Reading an antibody interface with a Bacillus group-specific protein

The target is a group-specific protein from Bacillus, possibly a single domain of it: MNNNILDIKIDEQKIEELFLEELRKRLDHIEHRKMFWDMKELCRQTCMSGNSIRENWFYDERFPKFKIDGKWYFSALEVEKFLLM

The starting binder is an antibody Fv: VH: DVQLQESGPSLVKPSQTLSLTCSVTGDSVTSGLWSWIRKFPGNRLEYMGYVFSRGSTYYNPSLKSRISITRDTSKNQYYLDLNSVTTEDTATYYCANILKGYWGQGTLVTVSA VL: DIVLTQSPATLSVTPGNSVSLSCRASQSIDDKLHWYQQKSHESPRLLIKAASTRVSGIPSRFSGSGSGTDFTLSINSVETEDFGMYFCQQYDDPPFTFGGGTKLEIK

A model of the two together, with the target as the first chain:
């Protein structure tokens, strides 16, 4: 009876290369996340209309908004904190 | 249909506190933006402040610490207190929800000795 | 504070003619502007919200335009019932300031 022995060689350099490639792809997705939102992005991220945001959140003194050159911006992190209160 | 109605004294003496009530029917004061606005002789309108969802408030810095706006959700009312009034506070006072366009009929308050 | 400047202060018109009222903001307010009519001894009546959206029940002769800092209320074929005061108000950033008003009067 013949005994079959399988030798599997693992190329550590190739495995590391594949891992780094996958990590780079995932980091590229993270790098596209915005830290600050305009009103359009706030609406998209919260699934709320601009009117609903104004009716429910916008005029609360704790709501994290700031105005630059006549346009409103929002810190993504601080909005999340506000919504969890 | 939504109705807002101001009530309170029509005459207040200098140094006293002006206190007004807005009674709201057809909508709830528990959420939304509920404002006080006054119109001086000569047609100048001044935004005084609001109470908003979760009870947060805004007061016009021009009124500094003299103003307080509160609400009673069980009565569906909200209130204006303006401390230390002078003759310069003589005006017609309105309660309003400016996002929805609701206004009360207005009440004239005269500050006089 | 955002300052709203209305012009002219007074506008005399013969009924049937058309007019335009101006409101200018000291900084951009996007489209967050209301137009009101106020007749003697009455509450303000909201005509136009969000710079250009006519409120239900307001006659089609009223229209609003503009965004940013320059806004216009137009009244086509003025009726005798249209005379009175007109105010703009911004609701972008509190205090939600008003313009000084334009008085529309019969010529």
């Amino acid at each position: 009876m013949n005994n079959n022995i399988l030798d599997i060689k693992i190329d550590e350099q190739k495995i590391e290369e594949l891992f780094l490639e996958e990590l780079r792809k995932r980091l590229d997705h993270i790098e596209h996340r915005k830290m600050f939102w305009d009103m359009k992005e706030l609406c998209r991220q919260t699934c709320m209309s601009g009117n609903s945001i104004r009716e429910n959140w916008f005029y609360d003194e704790r709501f994290p908004k700031f105005k630059i050159d006549g346009k409103w911006y929002f810190s993504a992190l601080e909005v999340e904190k506000f919504l969890l209160m | 249909d939504v109705q807002l109605q101001e009530s309170g004294p029509s005459l207040v003496k200098p140094s006293q506190t002006l206190s007004l009530t807005c009674s709201v029917t057809g909508d709830s004061v528990t959420s939304g933006l509920w404002s006080w606005i006054r119109k001086f002789p000569g047609n100048r309108l001044e935004y005084m402040g609001y109470v908003f969802s979760r009870g947060s408030t805004y007061y016009n810095p021009s009124l500094k610490s003299r103003i307080s706006i509160t609400r009673d959700t069980s009565k569906n009312q909200y209130y204006l207190d303006l401390n230390s009034v002078t003759t310069e506070d003589t005006a017609t006072y309105y309660c309003a929800n400016i996002l929805k366009g609701y206004w009360g009929q207005g009440t004239l308050v005269t500050v006089s000795a | 504070d955002i300052v709203l400047t209305q012009s002219p202060a007074t506008l005399s018109v013969t009924p049937g003619n058309s007019v335009s009222l101006s409101c200018r903001a000291s900084q951009s307010i996007d489209d967050k502007l209301h137009w009101y009519q106020q007749k003697s001894h009455e509450s303000p009546r909201l005509l136009i919200k969000a710079a250009s959206t006519r409120v239900s029940g307001i006659p089609s002769r009223f229209s609003g335009s503009g965004s940013g800092t320059d806004f216009t209320l137009s009244i086509n074929s003025v009726e005798t019932e249209d005379f009175g005061m007109y105010f703009c108000q911004q609701y972008d950033d509190p205090p939600f300031t008003f313009g000084g008003g334009t008085k529309l009067e019969i010529k």

Binder residues carry H: for the heavy chain or L: for the light chain, and target residues have no prefix. Numbering runs sequentially along each chain, not by an antibody convention. Every structure and outcome here comes from computation, and none has been measured.

The starting design gathers H:L33, H:Y50, H:F52, H:L99 and L:F96 around Y59, in a target loop. H:F52 also reaches back along the preceding helix. The light chain meets the strand residues K67 and W72, while L:K32 lies near R54 and H:R54 near R62, both pairs of like charge. Each step is compared with the baseline, the best design so far.

Step 1. What follows from S to L at position H:56 and D to T at position L:92? The serine, in CDR-H2, rests against D60. The aspartate, in CDR-L3, forms salt bridges with R54 and K67 and hydrogen-bonds to W72.

Result: The pair is expected to hurt greatly, and no reliable pose emerges. Removing an acid between basic residues is a plausible cause, though the bulky leucine may share the blame.

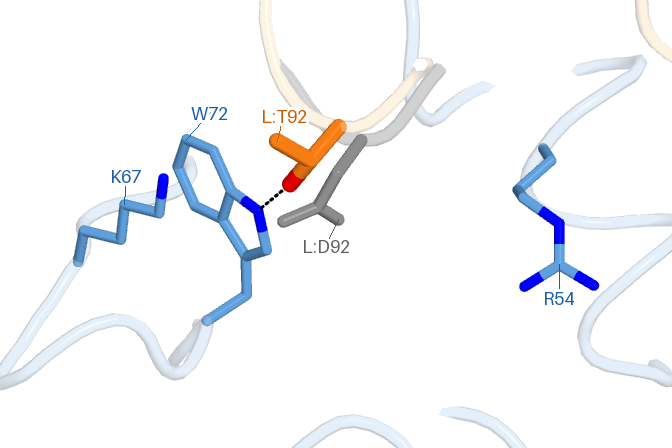
D to T at position L:92 beside R54, K67 and W72, with the old side chain gray, the new one orange and target residues blue. Dashes in these pictures mark polar contacts in a single prediction; the text counts only contacts that most of the models share.

Step 2. How does S to D at position H:53 fare? This CDR-H2 serine only grazes E55, N56 and D60.

Result: It is predicted to impair binding severely, leaving the placement uncertain. The new negative charge is probably repelled by E55 and D60.

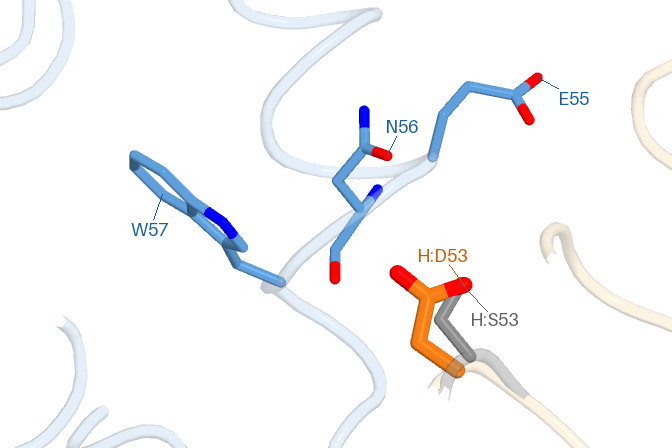
S to D at position H:53 near E55, N56 and W57, overlaid on the earlier design's pose.

Step 3. What about F to Y at position H:52 with R to G at position H:54? In CDR-H2, the phenylalanine lies against E55, N56, W57, Y59 and D60, and the arginine touches F82 close to R62.

Result: Together they are predicted to be very harmful, with no dependable pose. Glycine may loosen the loop and give up the F82 contact, but this step cannot separate the replacements.

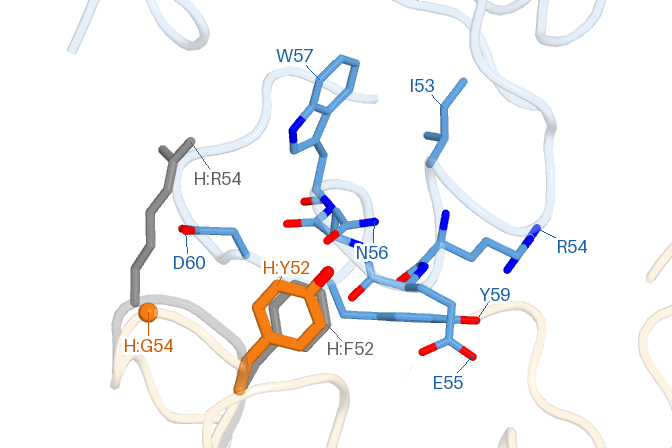
F to Y at position H:52 and R to G at position H:54 near target residues I53 to W57, Y59 and D60, overlaid on the earlier pose.

Step 4. What happens with L to I at position H:99 and Y to L at position L:91? The CDR-H3 leucine contacts E55 and Y59, and the CDR-L3 tyrosine makes backbone hydrogen bonds to R54 and Y59.

Result: The combination is expected to hurt badly, and the complex cannot be placed with confidence. Either new shape might disturb the fit around Y59.

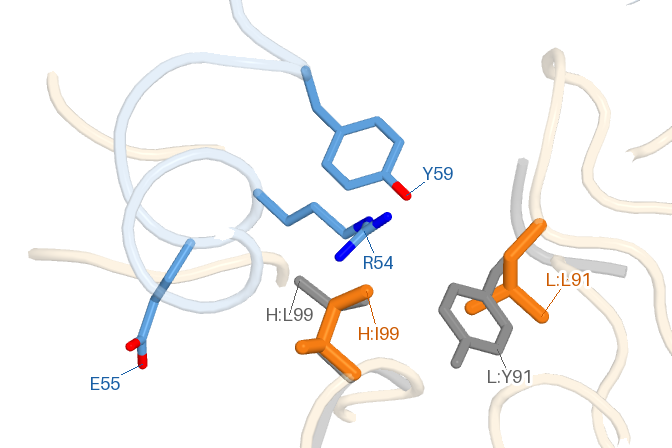
L to I at position H:99 and Y to L at position L:91, with R54, E55 and Y59.

Step 5. How do S to N at position H:56 and D to E at position L:93 compare with the baseline? The serine touches D60, and the CDR-L3 aspartate leans on W72.

Result: They are predicted to impair binding. H:N56 hydrogen-bonds to D60, L:E93 gains a salt bridge with K67, and H:S53 bonds to the E55 backbone, while L:Q27 loses its bond to K67. These contacts do not readily explain the decline.

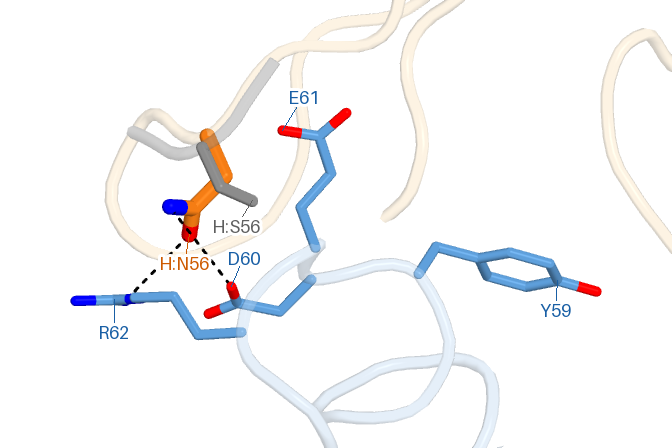
S to N at position H:56, with Y59, D60, E61 and R62.

Step 6. What comes of L to K at position H:99 and D to E at position L:92? The leucine sits against E55 and Y59, and the aspartate engages R54, K67 and W72.

Result: This pair is predicted to be harmful. H:K99 forms a salt bridge with E55 but leaves Y59. L:E92 keeps the aspartate's partners, yet backbone hydrogen bonds from L:S28 to K67 and L:Y91 to R54 disappear. Lost nonpolar packing or a shift caused by the longer acid may outweigh the new charge pair.

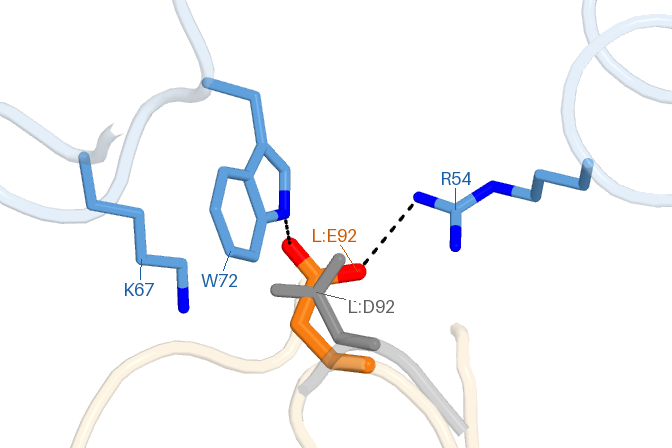
D to E at position L:92, with R54, K67 and W72.

Step 7. What does Y to M at position H:50 do? This CDR-H2 tyrosine presses against Y59 and hydrogen-bonds to its backbone.

Result: A large loss of binding is predicted, with no trustworthy pose. Methionine has neither the ring nor the hydroxyl, so it probably cannot hold Y59 in the same way.

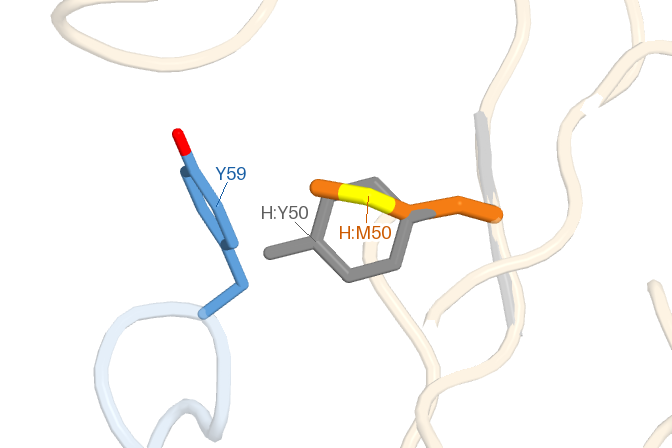
Y to M at position H:50 beside Y59, overlaid on the earlier pose.

Step 8. What is the effect of F to L at position H:52 and Y to P at position L:91? The phenylalanine spans E55 to W57, Y59 and D60, and the tyrosine's backbone bonds to R54 and Y59.

Result: These replacements are expected to hurt. H:L52 reaches only Y59 and D60, and L:P91 keeps only the Y59 bond. H:S53 and H:S56 gain hydrogen bonds, but L:Q27 and L:S28 lose theirs to K67. Leucine may cover too little of the helix, and proline may distort CDR-L3.

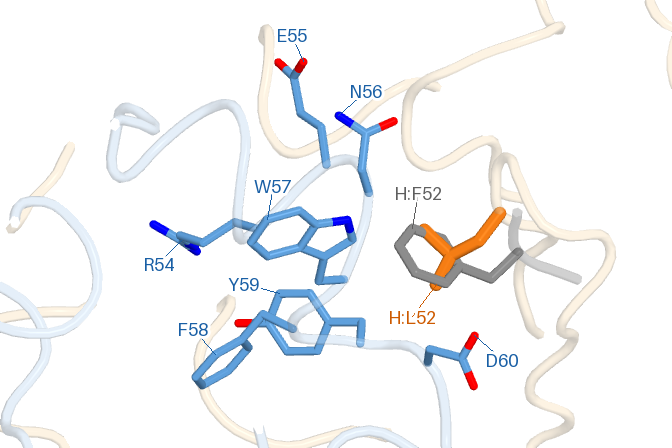
F to L at position H:52, with target residues R54 through D60.

Step 9. Where do S to G at position H:56 and K to H at position L:32 lead? The serine contacts D60, and the CDR-L1 lysine lies against the similarly charged R54.

Result: The pair is predicted to impair binding. L:H32 hydrogen-bonds to R54, but H:G56 has no lasting contact and L:S28 loses its bond to K67. Extra flexibility from glycine could offset any relief of repulsion, though neither replacement is isolated.

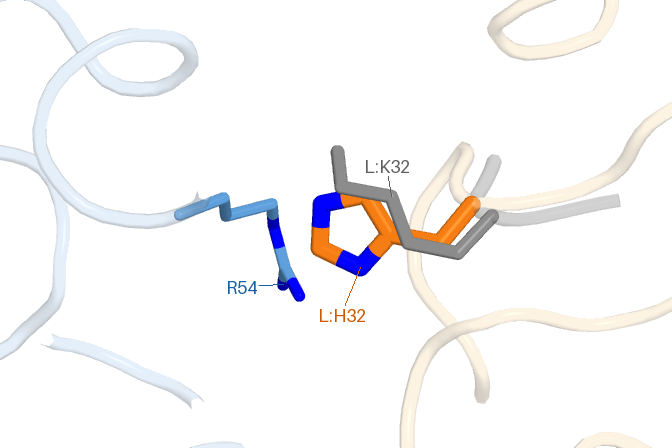
K to H at position L:32, with R54.

Step 10. What about F to Y at position H:52 with K to Q at position L:32? The phenylalanine covers the end of the helix and the Y59 loop, and the lysine faces R54.

Result: This combination is predicted to improve binding and becomes the baseline. H:Y52 keeps the ring contacts and adds hydrogen bonds to the backbone of R54, N56, W57, F58 and Y59. L:Q32 hydrogen-bonds to R54, and H:S53 to the E55 backbone, although L:D92 and L:Y91 lose their bonds to R54. A well-placed hydroxyl and reduced repulsion may both contribute. In hindsight, the glycine looks the likelier problem in step 3.

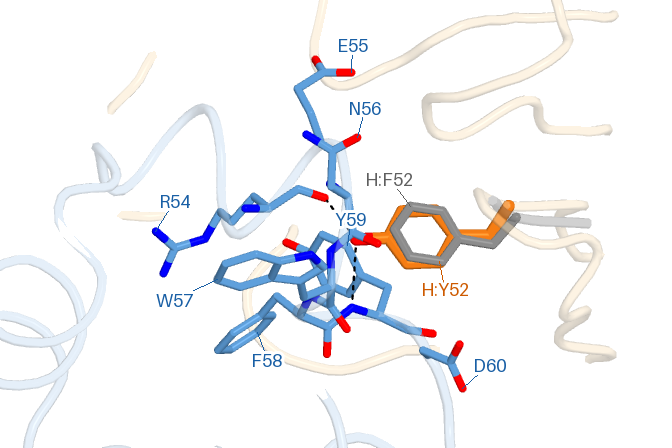
F to Y at position H:52, with target residues R54 through D60.

Step 11. How does S to Q at position L:28 fare? This CDR-L1 serine bonds to K67 through its backbone.

Result: It is predicted to be harmless but no real gain, so the baseline stays. Glutamine keeps the bond and touches G70. A backbone interaction presumably depends little on the side chain.

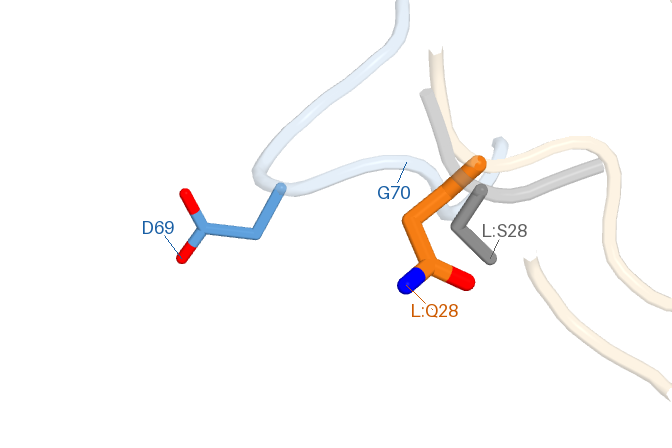
S to Q at position L:28, with D69 and G70.

Step 12. What follows from G to S at position H:32 and Y to G at position H:52? The CDR-H1 glycine scarcely reaches E55, while the tyrosine packs and hydrogen-bonds across the helix end and loop.

Result: The pair is expected to hurt greatly. H:S32 touches E55 and L:D93 gains a salt bridge with K67, but H:G52 makes no consistent contact. Losing the tyrosine is the probable main cause.

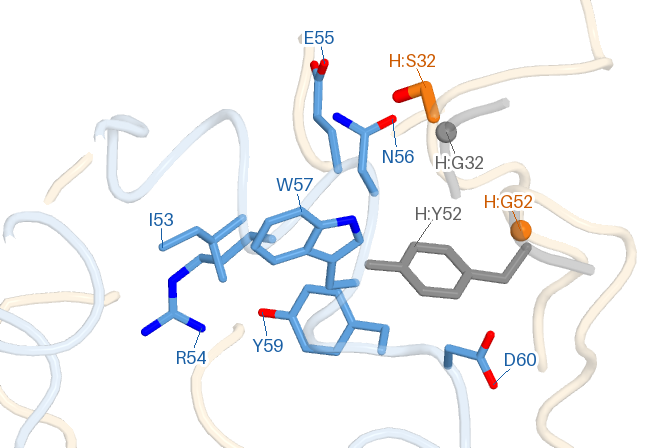
Y to G at position H:52 and G to S at position H:32, with target residues I53 to W57, Y59 and D60.

Step 13. What does Y to M at position H:50 do on the current baseline? The tyrosine still lies against Y59 and bonds to its backbone.

Result: It is again predicted to be very harmful, and no convincing pose is found. The nearby H:Y52 apparently cannot compensate.

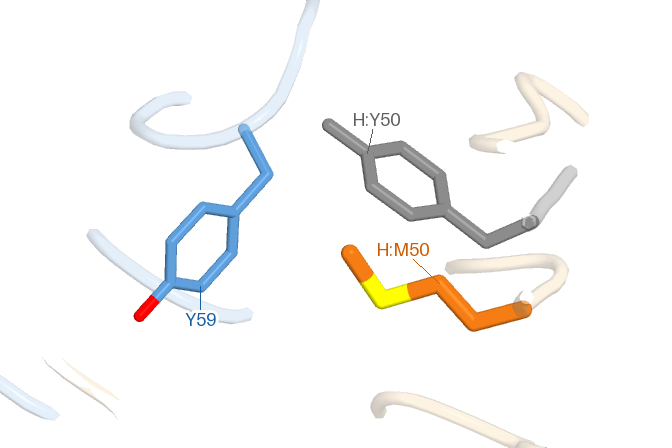
Y to M at position H:50 beside Y59, overlaid on the baseline's pose.

Step 14. What happens with S to A at position H:56 and K to R at position H:100? The serine now only brushes Y59 and D60, and the CDR-H3 lysine hardly meets E55.

Result: The pair is expected to help, and both are carried forward. H:A56 settles against D60, and H:R100 packs against E55 and forms a salt bridge with it. Arginine's broad charged group may reach the acid better, though alanine could also contribute.

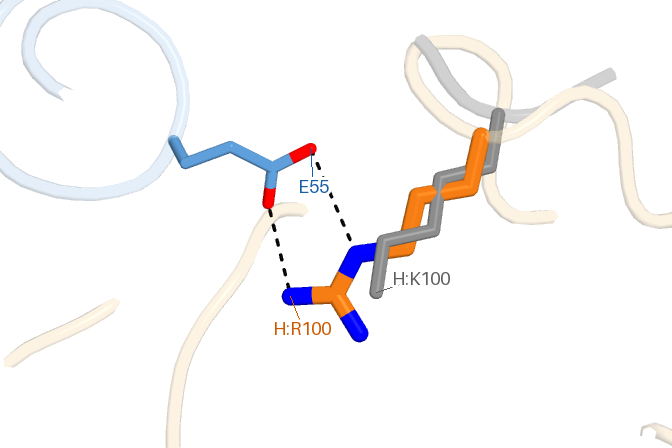
K to R at position H:100, with E55.

Step 15. How does S to N at position H:53 fare? The serine hydrogen-bonds to the E55 backbone and touches N56.

Result: It is predicted to be helpful and joins the baseline. Asparagine bonds to the backbone of both E55 and N56. H:R54 gains a backbone bond to R62, and L:Q27 regains its bond to K67. The neutral amide probably adds reach without the repulsion suspected for aspartate.

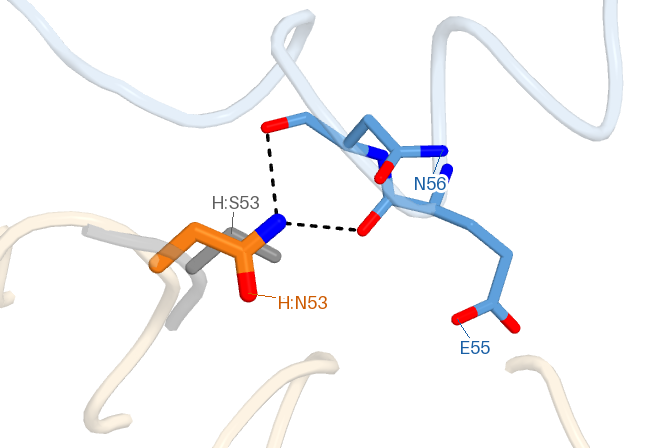
S to N at position H:53, with E55 and N56.

The best design overall carries H:Y52, H:N53, H:A56, H:R100 and L:Q32. It is predicted to bind far better than the start, with moderate confidence in the modelled interface.

Its sequence is: VH: DVQLQESGPSLVKPSQTLSLTCSVTGDSVTSGLWSWIRKFPGNRLEYMGYVYNRGATYYNPSLKSRISITRDTSKNQYYLDLNSVTTEDTATYYCANILRGYWGQGTLVTVSA VL: DIVLTQSPATLSVTPGNSVSLSCRASQSIDDQLHWYQQKSHESPRLLIKAASTRVSGIPSRFSGSGSGTDFTLSINSVETEDFGMYFCQQYDDPPFTFGGGTKLEIK

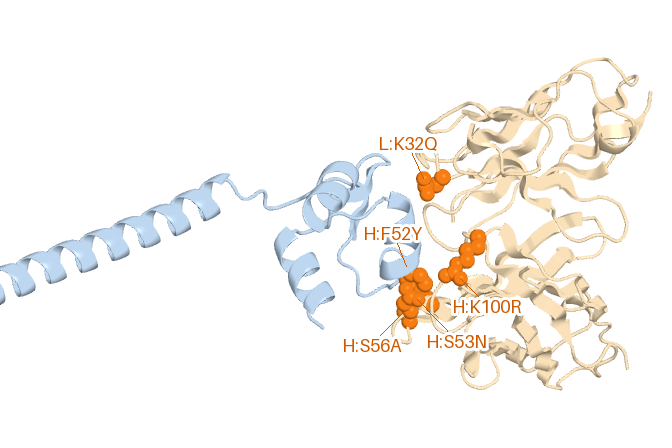
The final complex, with the target pale blue, the binder pale orange and side chains that differ from the start as orange spheres.

The predictions favor a binder that surrounds Y59 and hydrogen-bonds to the backbone around it. That means tyrosines at H:50 and H:52, supported by H:L33, H:L99 and L:F96, with a neutral amide at H:53. They also favor complementing the target's charges, with arginine at H:100 for E55, aspartate at L:92 for K67 and neutral glutamine at L:32 beside R54. Small alanine suits H:56, while L:28 accepts serine or glutamine.

The clearest things to avoid are an acid at H:53 and methionine at H:50. Shrinking H:52, placing glycine at H:54 or H:56, and replacing H:L99, L:Y91 or L:D92 also look unfavorable. That evidence comes only from paired replacements, as does the support for H:Y52, H:A56, H:R100 and L:Q32, so their individual effects remain uncertain.